# A Two-Helix Minibinder for an SCP Domain Protein

An arginine projects from the middle of a helix on the target, an SCP domain-containing protein from Streptosporangiales. Methionine, leucine and alanine line the same helix, and a lysine-rich turn follows it. A 69-residue minibinder was modelled against this site. All structures and binding effects described here, however plausible, were computed and not measured.

Target sequence: MHSSRLEEFPMRRPLGLLAAATLLATVGAPMSAAQAVTSAAAKVGTAQENMVVRLVNARRAKKKGCRPVKHHPQLHKAARGHSADMAEHHYFSGTSLDGRSFRDRIEEAGFTGGSGFAENIAKGHPTPAKVVQSWMDTPGTKVNIMNCRLTFIGVGAVEDSNGVIHWTQDFAAK

Starting binder: MTDEEFDDMLDPLIADQINLVQRFMALYKALPSMDGEDKEKAEAEMAELEEMKDEVERKMAEVQEAREQ

Predicted complex (target, then binder):
């Protein structure tokens, strides 16, 4: 439905969302169409990581011809692994302590067939909105978000022992 | 539409999305320390915020589609 007014569109049944959540409690039951739907509904990454993806896609929407990037499980694995490594070993670098590049981490996570790659890292931002804004405020990281040739993203957000969040976003074209 | 008209339509939606995400994340981070009715109310509000975010994003897609004309 195409509408210029928000109020005609329903905030009609928050109750339905609660009921759907209750019905998901039966998902541990036998393999069925419901289990397949639940598996397809399972998100790559955490709520926090997926909010980064949504915010990135909103920024990309400003540029003509930029399609939304899709959160890819293997890019997520690479990004979260790097954030966890930085958080655990208390360093901040695009290069792992063992010398692996972000490209190496992506390949090791099983992502194949990609042609363009980029990575942004950050730490200390407490929310998705703040980290995305920080990347957009810096030309070197903004260029990766606004690269319309990239089609996939993976996000990792890992809190270290001091409560500092380490963020990684990996992009690929495929 | 013109680039200026597109920006005028899209920028408020981006601001709305940012606000909704911030409100959702505040509840999400607080949720483990909640119990009883407070937790249930927060979960209901989070579900409502999710629907509102989806609606804002649908409107963004409509604005993008309108620019293609």
């Amino acid at each position: 439905m195409h509408s210029s007014r928000l109020e005609e569109f329903p905030m009609r049944r928050p109750l339905g969302l609660l009921a759907a959540a209750t019905l998901l409690a039966t998902v541990g039951a036998p393999m069925s169409a419901a289990q397949a739907v639940t598996s397809a509904a399972a998100k790559v990454g955490t709520a926090q990581e997926n909010m980064v993806v949504r915010l990135v896609n909103a920024r990309r929407a400003k540029k003509k011809g930029c399609r939304p990037v899709k959160h890819h499980p293997q890019l997520h694995k690479a990004a979260r692994g790097h954030s966890a490594d930085m958080a655990e070993h208390h360093y901040f670098s695009g290069t792992s302590l063992d010398g692996r590049s972000f490209r190496d981490r992506i390949e090791e996570a099983g992502f194949t067939g990609g042609s363009g790659f980029a990575e942004n890292i950050a730490k200390g931002h407490p929310t998705p909105a703040k980290v995305v804004q920080s990347w957009m405020d810096t030309p070197g990281t903004k260029v990766n978000i606004m690269n319309c040739r990239l089609t996939f993203i993976g996000v990792g957000a890992v809190e270290d022992s001091n409560g500092v969040i380490h963020w990684t976003q990996d992009f690929a074209a495929k | 539409m013109t680039d200026e008209e597109f920006d005028d339509m899209l920028d408020p939606l981006i601001a709305d999305q940012i606000n909704l995400v911030q409100r959702f994340m505040a509840l999400y981070k607080a949720l483990p320390s909640m119990d009883g009715e407070d937790k249930e109310k927060a979960e209901a509000e989070m579900a409502e915020l999710e629907e509102m975010k989806d609606e804002v994003e649908r409107k963004m897609a409509e604005v993008q589609e309108a620019r293609e004309q």

That arginine, target Arg54, began in salt bridges with Glu50, Asp54 and Glu57 of the binder's second helix. The binder's first helix ran from target Lys62 at one end of the site to target Ala47 and Pro128 at the other. Each trial made one or more replacements in the working design, the best sequence up to that point, and was compared with it.

## The flanks and the outer surface

Trial 1 introduced M25G+R58K. Once these were in the sequence, predicted affinity was far lower. Binder Met25 had rested against target Gln48 and Pro128, while binder Arg58 had no lasting contact, and the variant could not be placed reliably on the target. Glycine removes a nonpolar side chain and tends to loosen a helix, making it the likelier cause, although the two replacements were not separated.

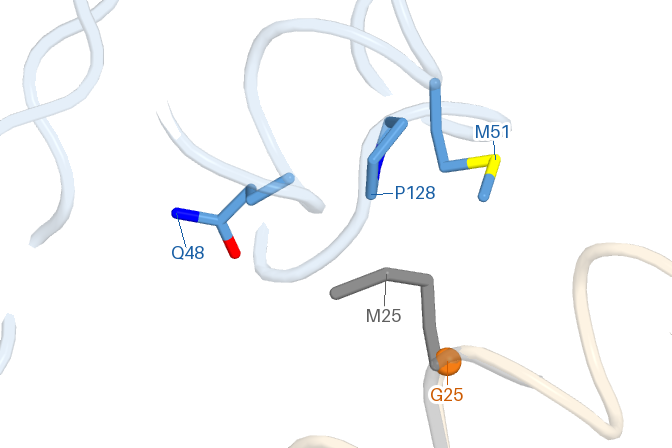
M25G is shown near target Gln48, Met51 and Pro128, with the old side chain gray, the new residue orange and target residues blue. Only one of the repeated predictions is pictured each time, with dashes for its possible hydrogen bonds; some don't hold up in repeat predictions, and the text doesn't count them.

With E62N, in trial 2, the binder was expected to bind less tightly. Binder Glu62, on the second helix, had made no persistent contact with the target, yet the variant's binding position was uncertain. The contacts did not explain this. Asparagine suits helices less well than glutamate and lacks its negative charge, and either difference may have mattered.

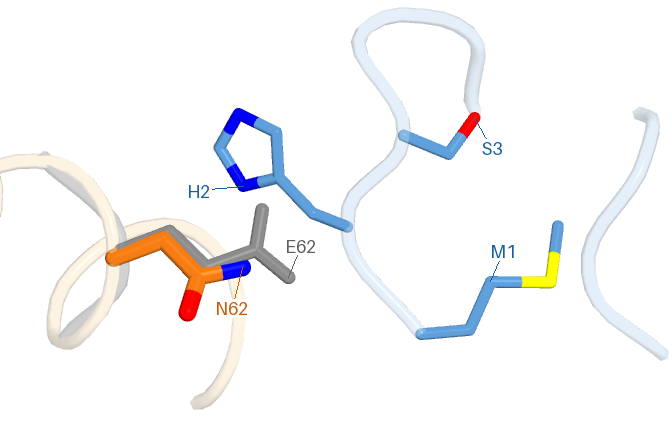
E62N is shown with target Met1, His2 and Ser3.

Under L10Q, in trial 3, the modelled interface became much weaker. Binder Leu10 had lain against target Ala61 and Lys62, and with glutamine no dependable arrangement emerged. An alanine methyl group and the hydrocarbon stem of a lysine form a nonpolar surface, which probably offered little to a polar amide. The starting sequence remained the working design.

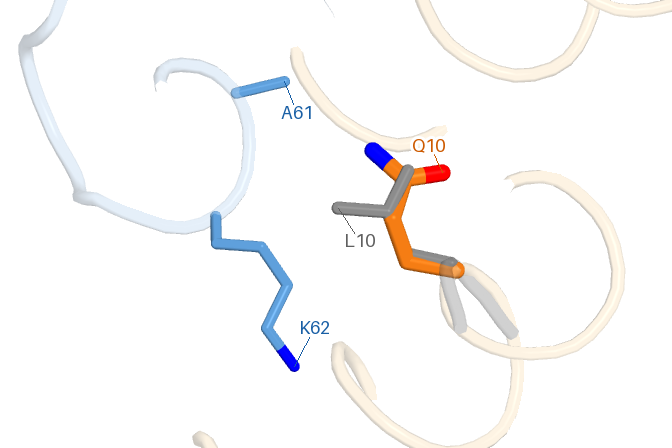
L10Q is shown beside target Ala61 and Lys62.

## Along the arginine-bearing helix

For D54S, in trial 4, the predicted outcome was a large loss of affinity. Binder Asp54 had formed a salt bridge with target Arg54, whereas the serine variant had no well-defined binding mode. Serine is neutral, so the result suggested that negative charge was useful in this neighbourhood.

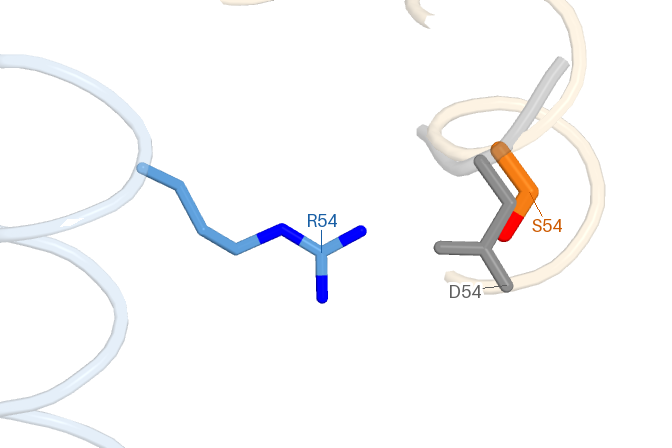
D54S is shown opposite target Arg54.

Trial 5 combined I14M+R67D, and modelled binding moved sharply downward. Binder Ile14 had touched target Ala58 and Lys62, and binder Arg67 had lain along target Lys64. The variant's placement was too doubtful to assign new contacts. Aspartate near a lysine looks attractive, but it is a poor helix former, and methionine differs in shape from branched isoleucine. Either could have been responsible.

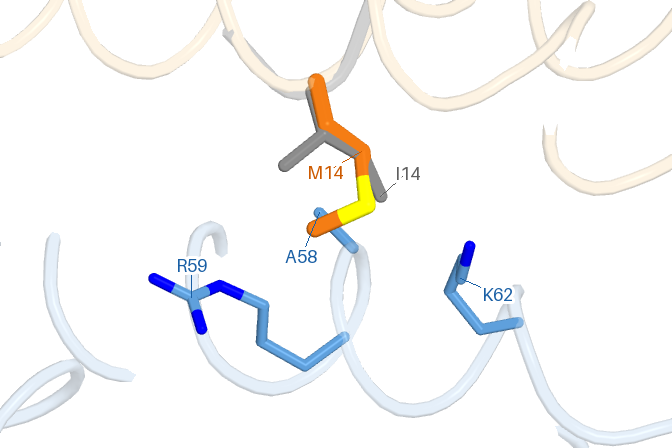
I14M is shown near target Ala58, Arg59 and Lys62.

Once M60F was in the sequence, in trial 6, predicted affinity was far higher. Binder Met60 had reached only target Ala58, whereas phenylalanine covered both Ala58 and Ala61. Alanines one turn apart leave a shallow nonpolar patch on a helix, and a flat, rigid ring plausibly covered it better than a flexible chain.

The binder also shifted. Its Asp7, Gln17 and Met25 gained close contact with target Lys62, Ala58 and Met51, respectively. Binder Gln17 lost its hydrogen bond to the backbone of target Arg54 and its contact with target Leu55, and binder Gln64 drew away from target Ala61. M60F was carried into the working design.

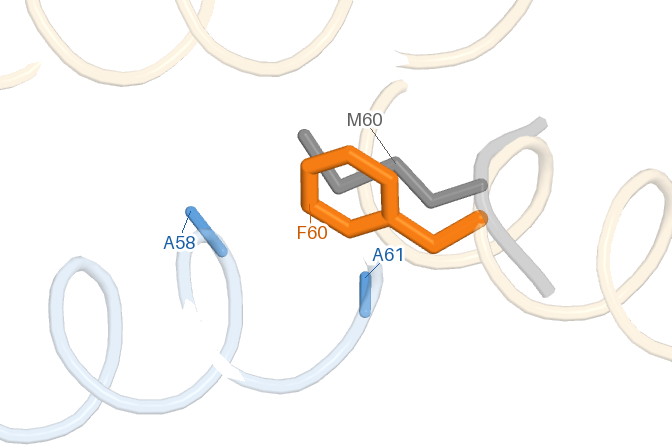
M60F is shown against target Ala58 and Ala61.

With A47E+E57Q, in trial 7, the binder was expected to bind much less tightly. Binder Ala47 had had no regular partner on the target, but binder Glu57 had formed a salt bridge with target Arg54. No trustworthy complex was obtained. Glutamine keeps the shape of glutamate without its charge, so losing that bridge was a reasonable explanation, though A47E may have contributed.

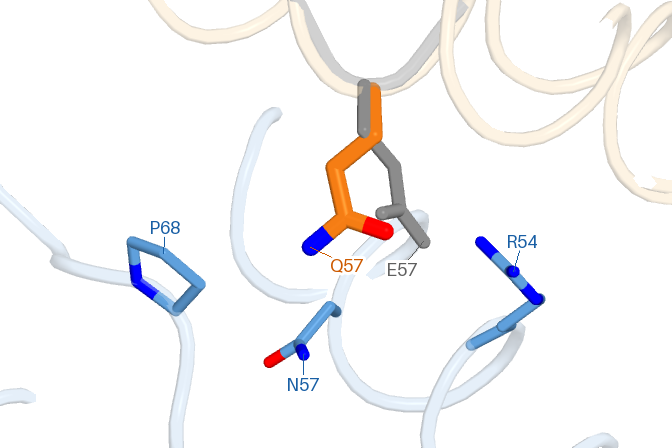
E57Q is shown near target Arg54, Asn57 and Pro68.

## The two ends of the interface

Under Y28F, in trial 8, the modelled interface became weaker. The binder's phenylalanine still met target Ala47, as tyrosine had, but the binder moved. At the far end, its Asp7 lost close packing with target Lys62 and its Arg67 left target Lys64. No hydrogen bond to the target had been seen for the tyrosine hydroxyl, so the local contacts gave no clear reason for the decline.

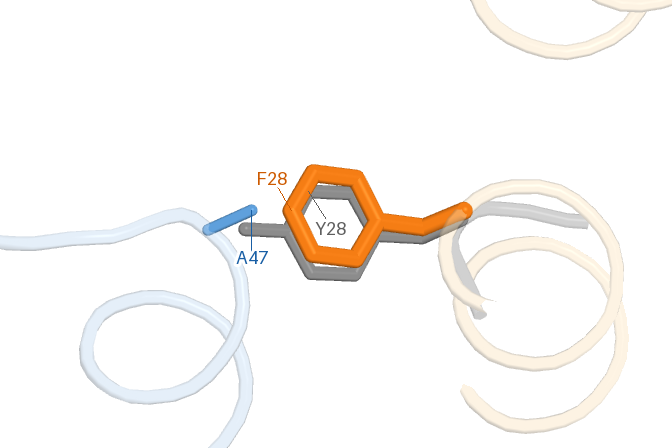
Y28F is shown beside target Ala47.

For R67A, in trial 9, the predicted outcome was a gain of affinity. In the working design, binder Arg67 had touched target Lys64, bringing two positive charges together. Alanine kept a contact with that lysine as the binder repositioned. Relief of repulsion in a small, helix-favoring residue was the probable benefit. The aspartate in trial 5 had also removed the positive charge, but its effect could not be separated from I14M. R67A joined M60F in the working design.

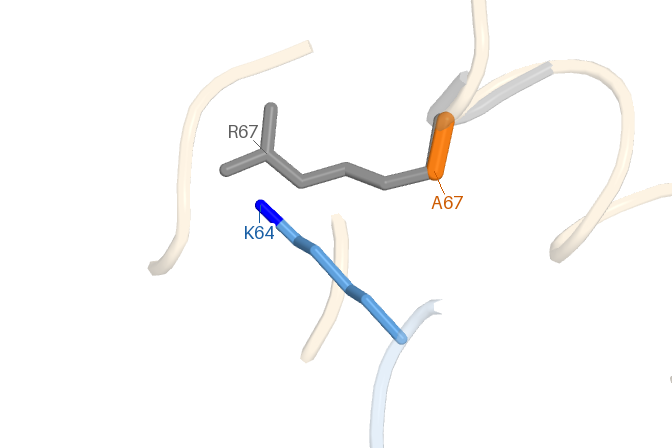
R67A is shown next to target Lys64.

After Q22L, in trial 10, modelled binding moved steeply downward. Binder Gln22 had rested against target Ala129, and the leucine variant found no convincing position. A nonpolar residue might seem a better partner for alanine, and the lone contact did not account for the result. The branched side chain may have fitted this edge poorly.

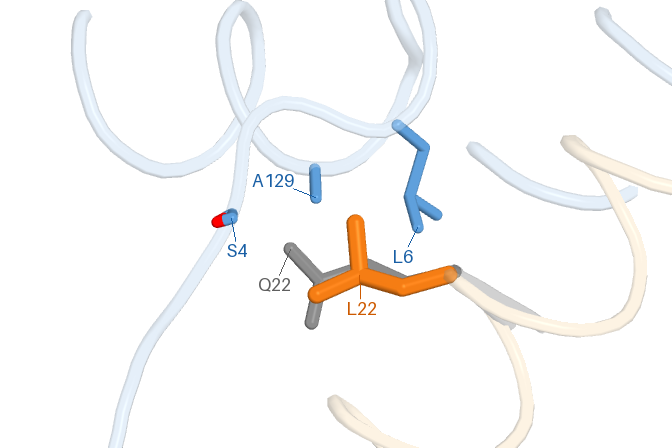
Q22L is shown with target Ser4, Leu6 and Ala129.

Once D11W+F24V was in the sequence, in trial 11, predicted affinity was much lower. Binder Asp11 had made a salt bridge with target Lys62, and binder Phe24 had covered target Ala47 and Met51. How the variant would sit remained unresolved. Tryptophan cannot supply the charge, and valine has less reach than phenylalanine, so both ends of the site may have suffered.

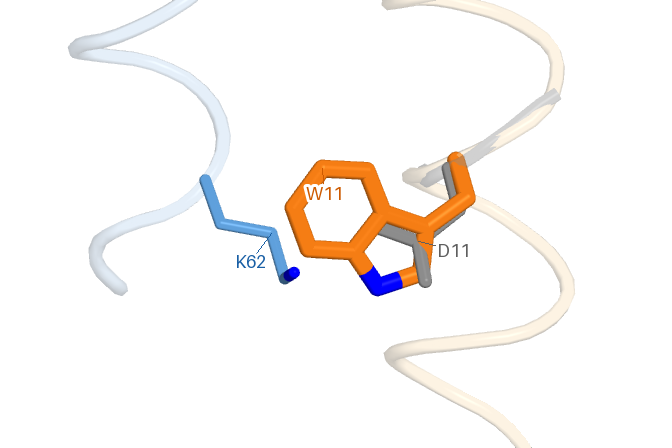
D11W is shown beside target Lys62.

## The methionine patch and the charges on either side

With V21Y, in trial 12, the binder was expected to bind far less tightly. Binder Val21 had nestled against target Met51 and Leu55, and the tyrosine variant could not be docked with any certainty. This position lay well within the interface, where a large ring probably had too little room. Added bulk seemed less welcome here than over the alanines in trial 6.

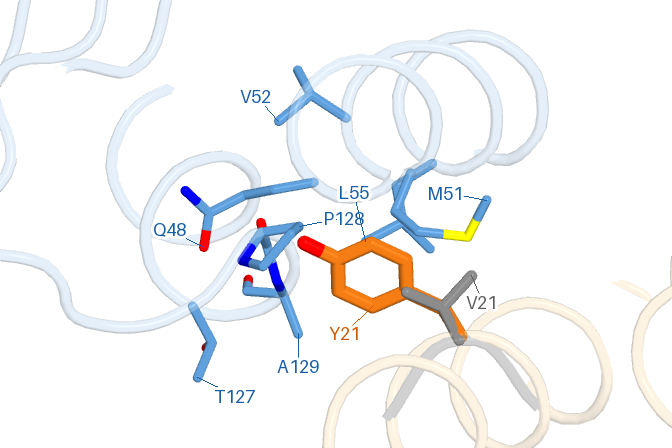
V21Y is shown among target residues including Met51, Val52, Leu55 and Pro128.

Under K53P+A67W, in trial 13, the modelled interface became much weaker. Binder Lys53 had lain against target Met51 and Arg54, close to the arginine's positive charge, and binder Ala67 had touched target Lys64. The variant gave no reliable geometry. Proline lacks a backbone amide hydrogen and likely disrupted the second helix, although crowding by tryptophan could not be excluded.

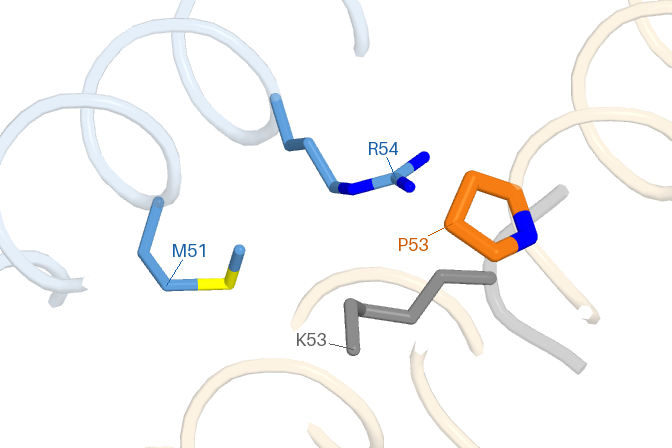
K53P is shown near target Met51 and Arg54.

For D3I, in trial 14, the predicted outcome was a large loss of affinity. In the working design, binder Asp3 had formed a salt bridge with target Lys64, and with isoleucine the binder's location became doubtful. Besides removing a charge, the replacement put a hydrophobic group at the start of a helix, where polar residues are often preferred. That mismatch may have mattered more than the bridge itself.

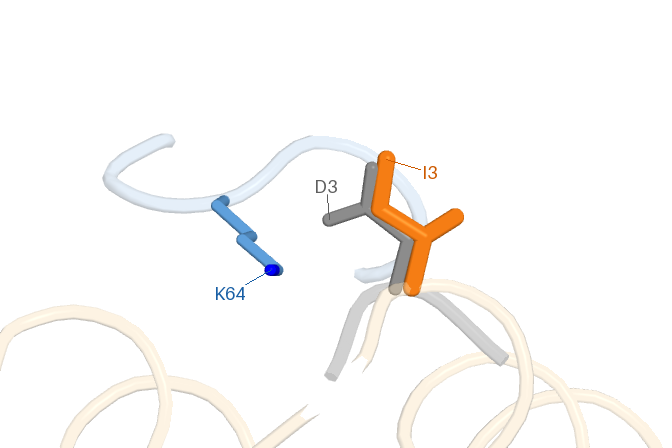
D3I is shown beside target Lys64.

Trial 15 paired Q17M+K53M, and modelled binding moved upward. Binder Gln17 had touched target Ala58, and methionine reached both Ala58 and Arg54. Binder Met53 kept the lysine's contacts with target Met51 and Arg54 without bringing a positive charge near the arginine. An arginine has a hydrocarbon stem as well as a charged tip, and the methionines plausibly suited that stem while the binder's acids served the tip. Neither was tried alone, so the credit belonged to the pair, and both entered the working design.

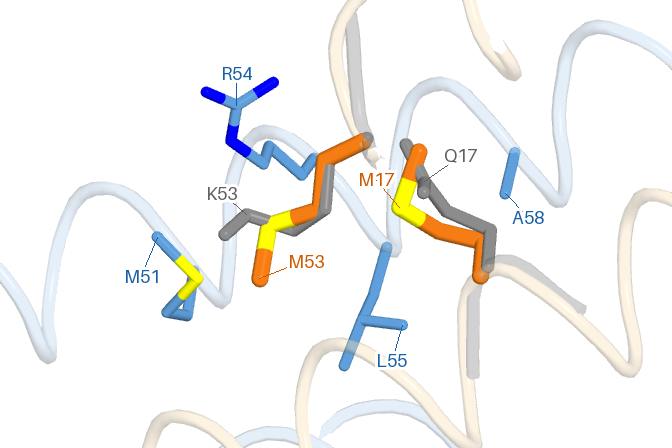
Q17M+K53M is shown around target Met51, Arg54, Leu55 and Ala58.

## The alanine patch and its basic neighbours

Once L10R+F60K was in the sequence, in trial 16, predicted affinity was far lower. Binder Leu10 had touched target Ala61, but arginine held no lasting contact. Binder Lys60 retained target Ala61 and gave up Ala58. As the binder shifted, its Asp11 and Ile14 gained packing with target Lys62 and Arg59, respectively. However, binder Asp3 lost its bridge to target Lys64, and binder Phe6 left target Lys62 and Lys64. Two positive charges probably made poor cover for a nonpolar patch bordered by basic residues, though their separate effects were unknown.

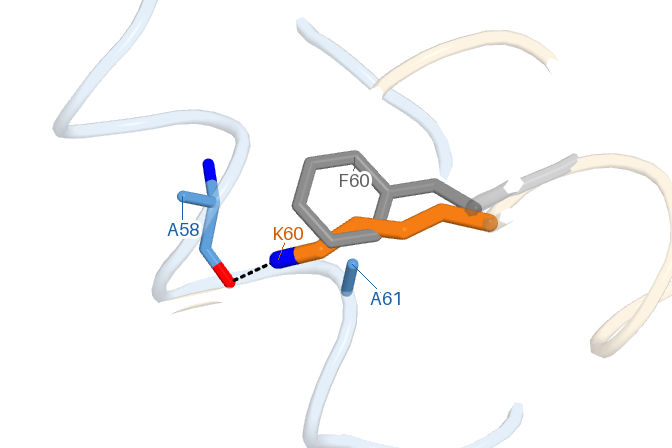
F60K is shown against target Ala58 and Ala61.

With D3Q+F6Y, in trial 17, the binder was expected to bind about as tightly as before. Binder Gln3 only grazed target Lys62 and Lys64, so the salt bridge was gone. Binder Tyr6 kept the ring's contacts with both lysines and added a hydrogen bond to the backbone of target Ala61. The backbone of binder Met1 also bonded to target Lys64. Binder Gln64 lost contact with that lysine and exchanged a backbone hydrogen bond from target Gly65 to Cys66. Gains may have offset losses, or a polar residue may have sufficed at binder position 3. The pair was not kept.

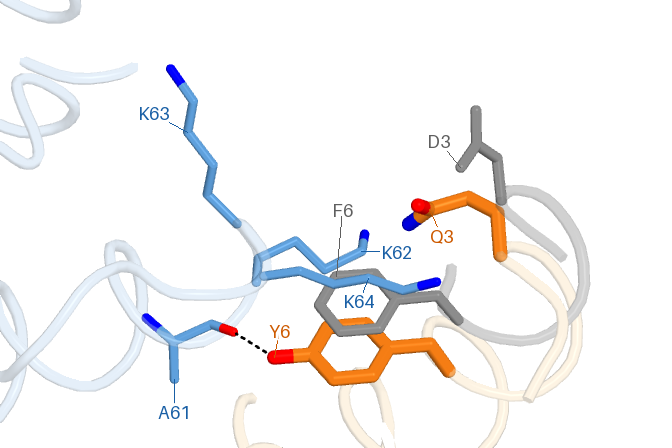
D3Q+F6Y is shown along target Ala61, Lys62, Lys63 and Lys64.

Under D54E, in trial 18, the modelled interface became neither appreciably stronger nor weaker. The binder's aspartate had bridged to target Arg54, whereas the longer glutamate made only marginal contact. Taken with D54S, this suggested that nearby negative charge mattered more than that particular bridge, although the two trials used different working designs. Aspartate was retained.

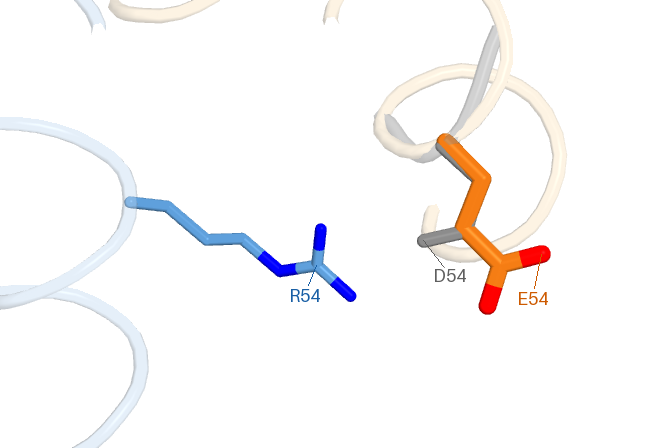
D54E is shown opposite target Arg54.

## The assembled interface

The best design overall was that of trial 15, carrying Q17M+K53M+M60F+R67A. It was predicted to bind far better than the starting sequence, and its interface was modelled with confidence.

Final binder: MTDEEFDDMLDPLIADMINLVQRFMALYKALPSMDGEDKEKAEAEMAELEEMMDEVERKFAEVQEAAEQ

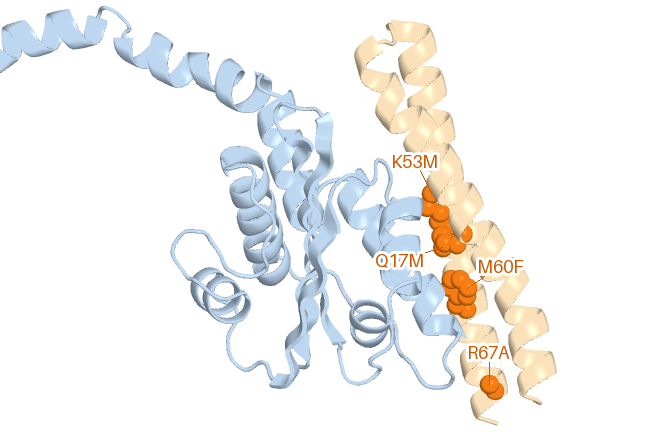
The final complex is shown with the target pale blue, the binder pale orange and the side chains that differ from the start as orange spheres.

The predictions favored nonpolar cover along the target helix, sized to the surface beneath it. Binder Phe60 and Leu10 suited the alanine patch formed by target Ala58 and Ala61, and compact Val21 suited target Met51 and Leu55. Binder Met17 and Met53, as a pair, suited the flanks of target Arg54. Binder Ile14, Phe24 and Met25 completed this cover, although they were altered only in combinations. At the edges, tyrosine was preferred to phenylalanine at binder position 28, and glutamine to leucine at 22.

Around this cover, the predictions favored acids facing the target's basic residues. Binder Glu50, Asp54 and Glu57 met target Arg54, with glutamate also tolerated at binder position 54, while binder Asp7 and Asp11 met target Lys62. Near target Lys64, they favored an acidic or possibly neutral polar residue at binder position 3 and a small neutral one at 67. They weighed against positive charge close to these basic residues, polar groups over the alanine patch, a large ring at binder position 21, and probably glycine or proline within the binder's helices.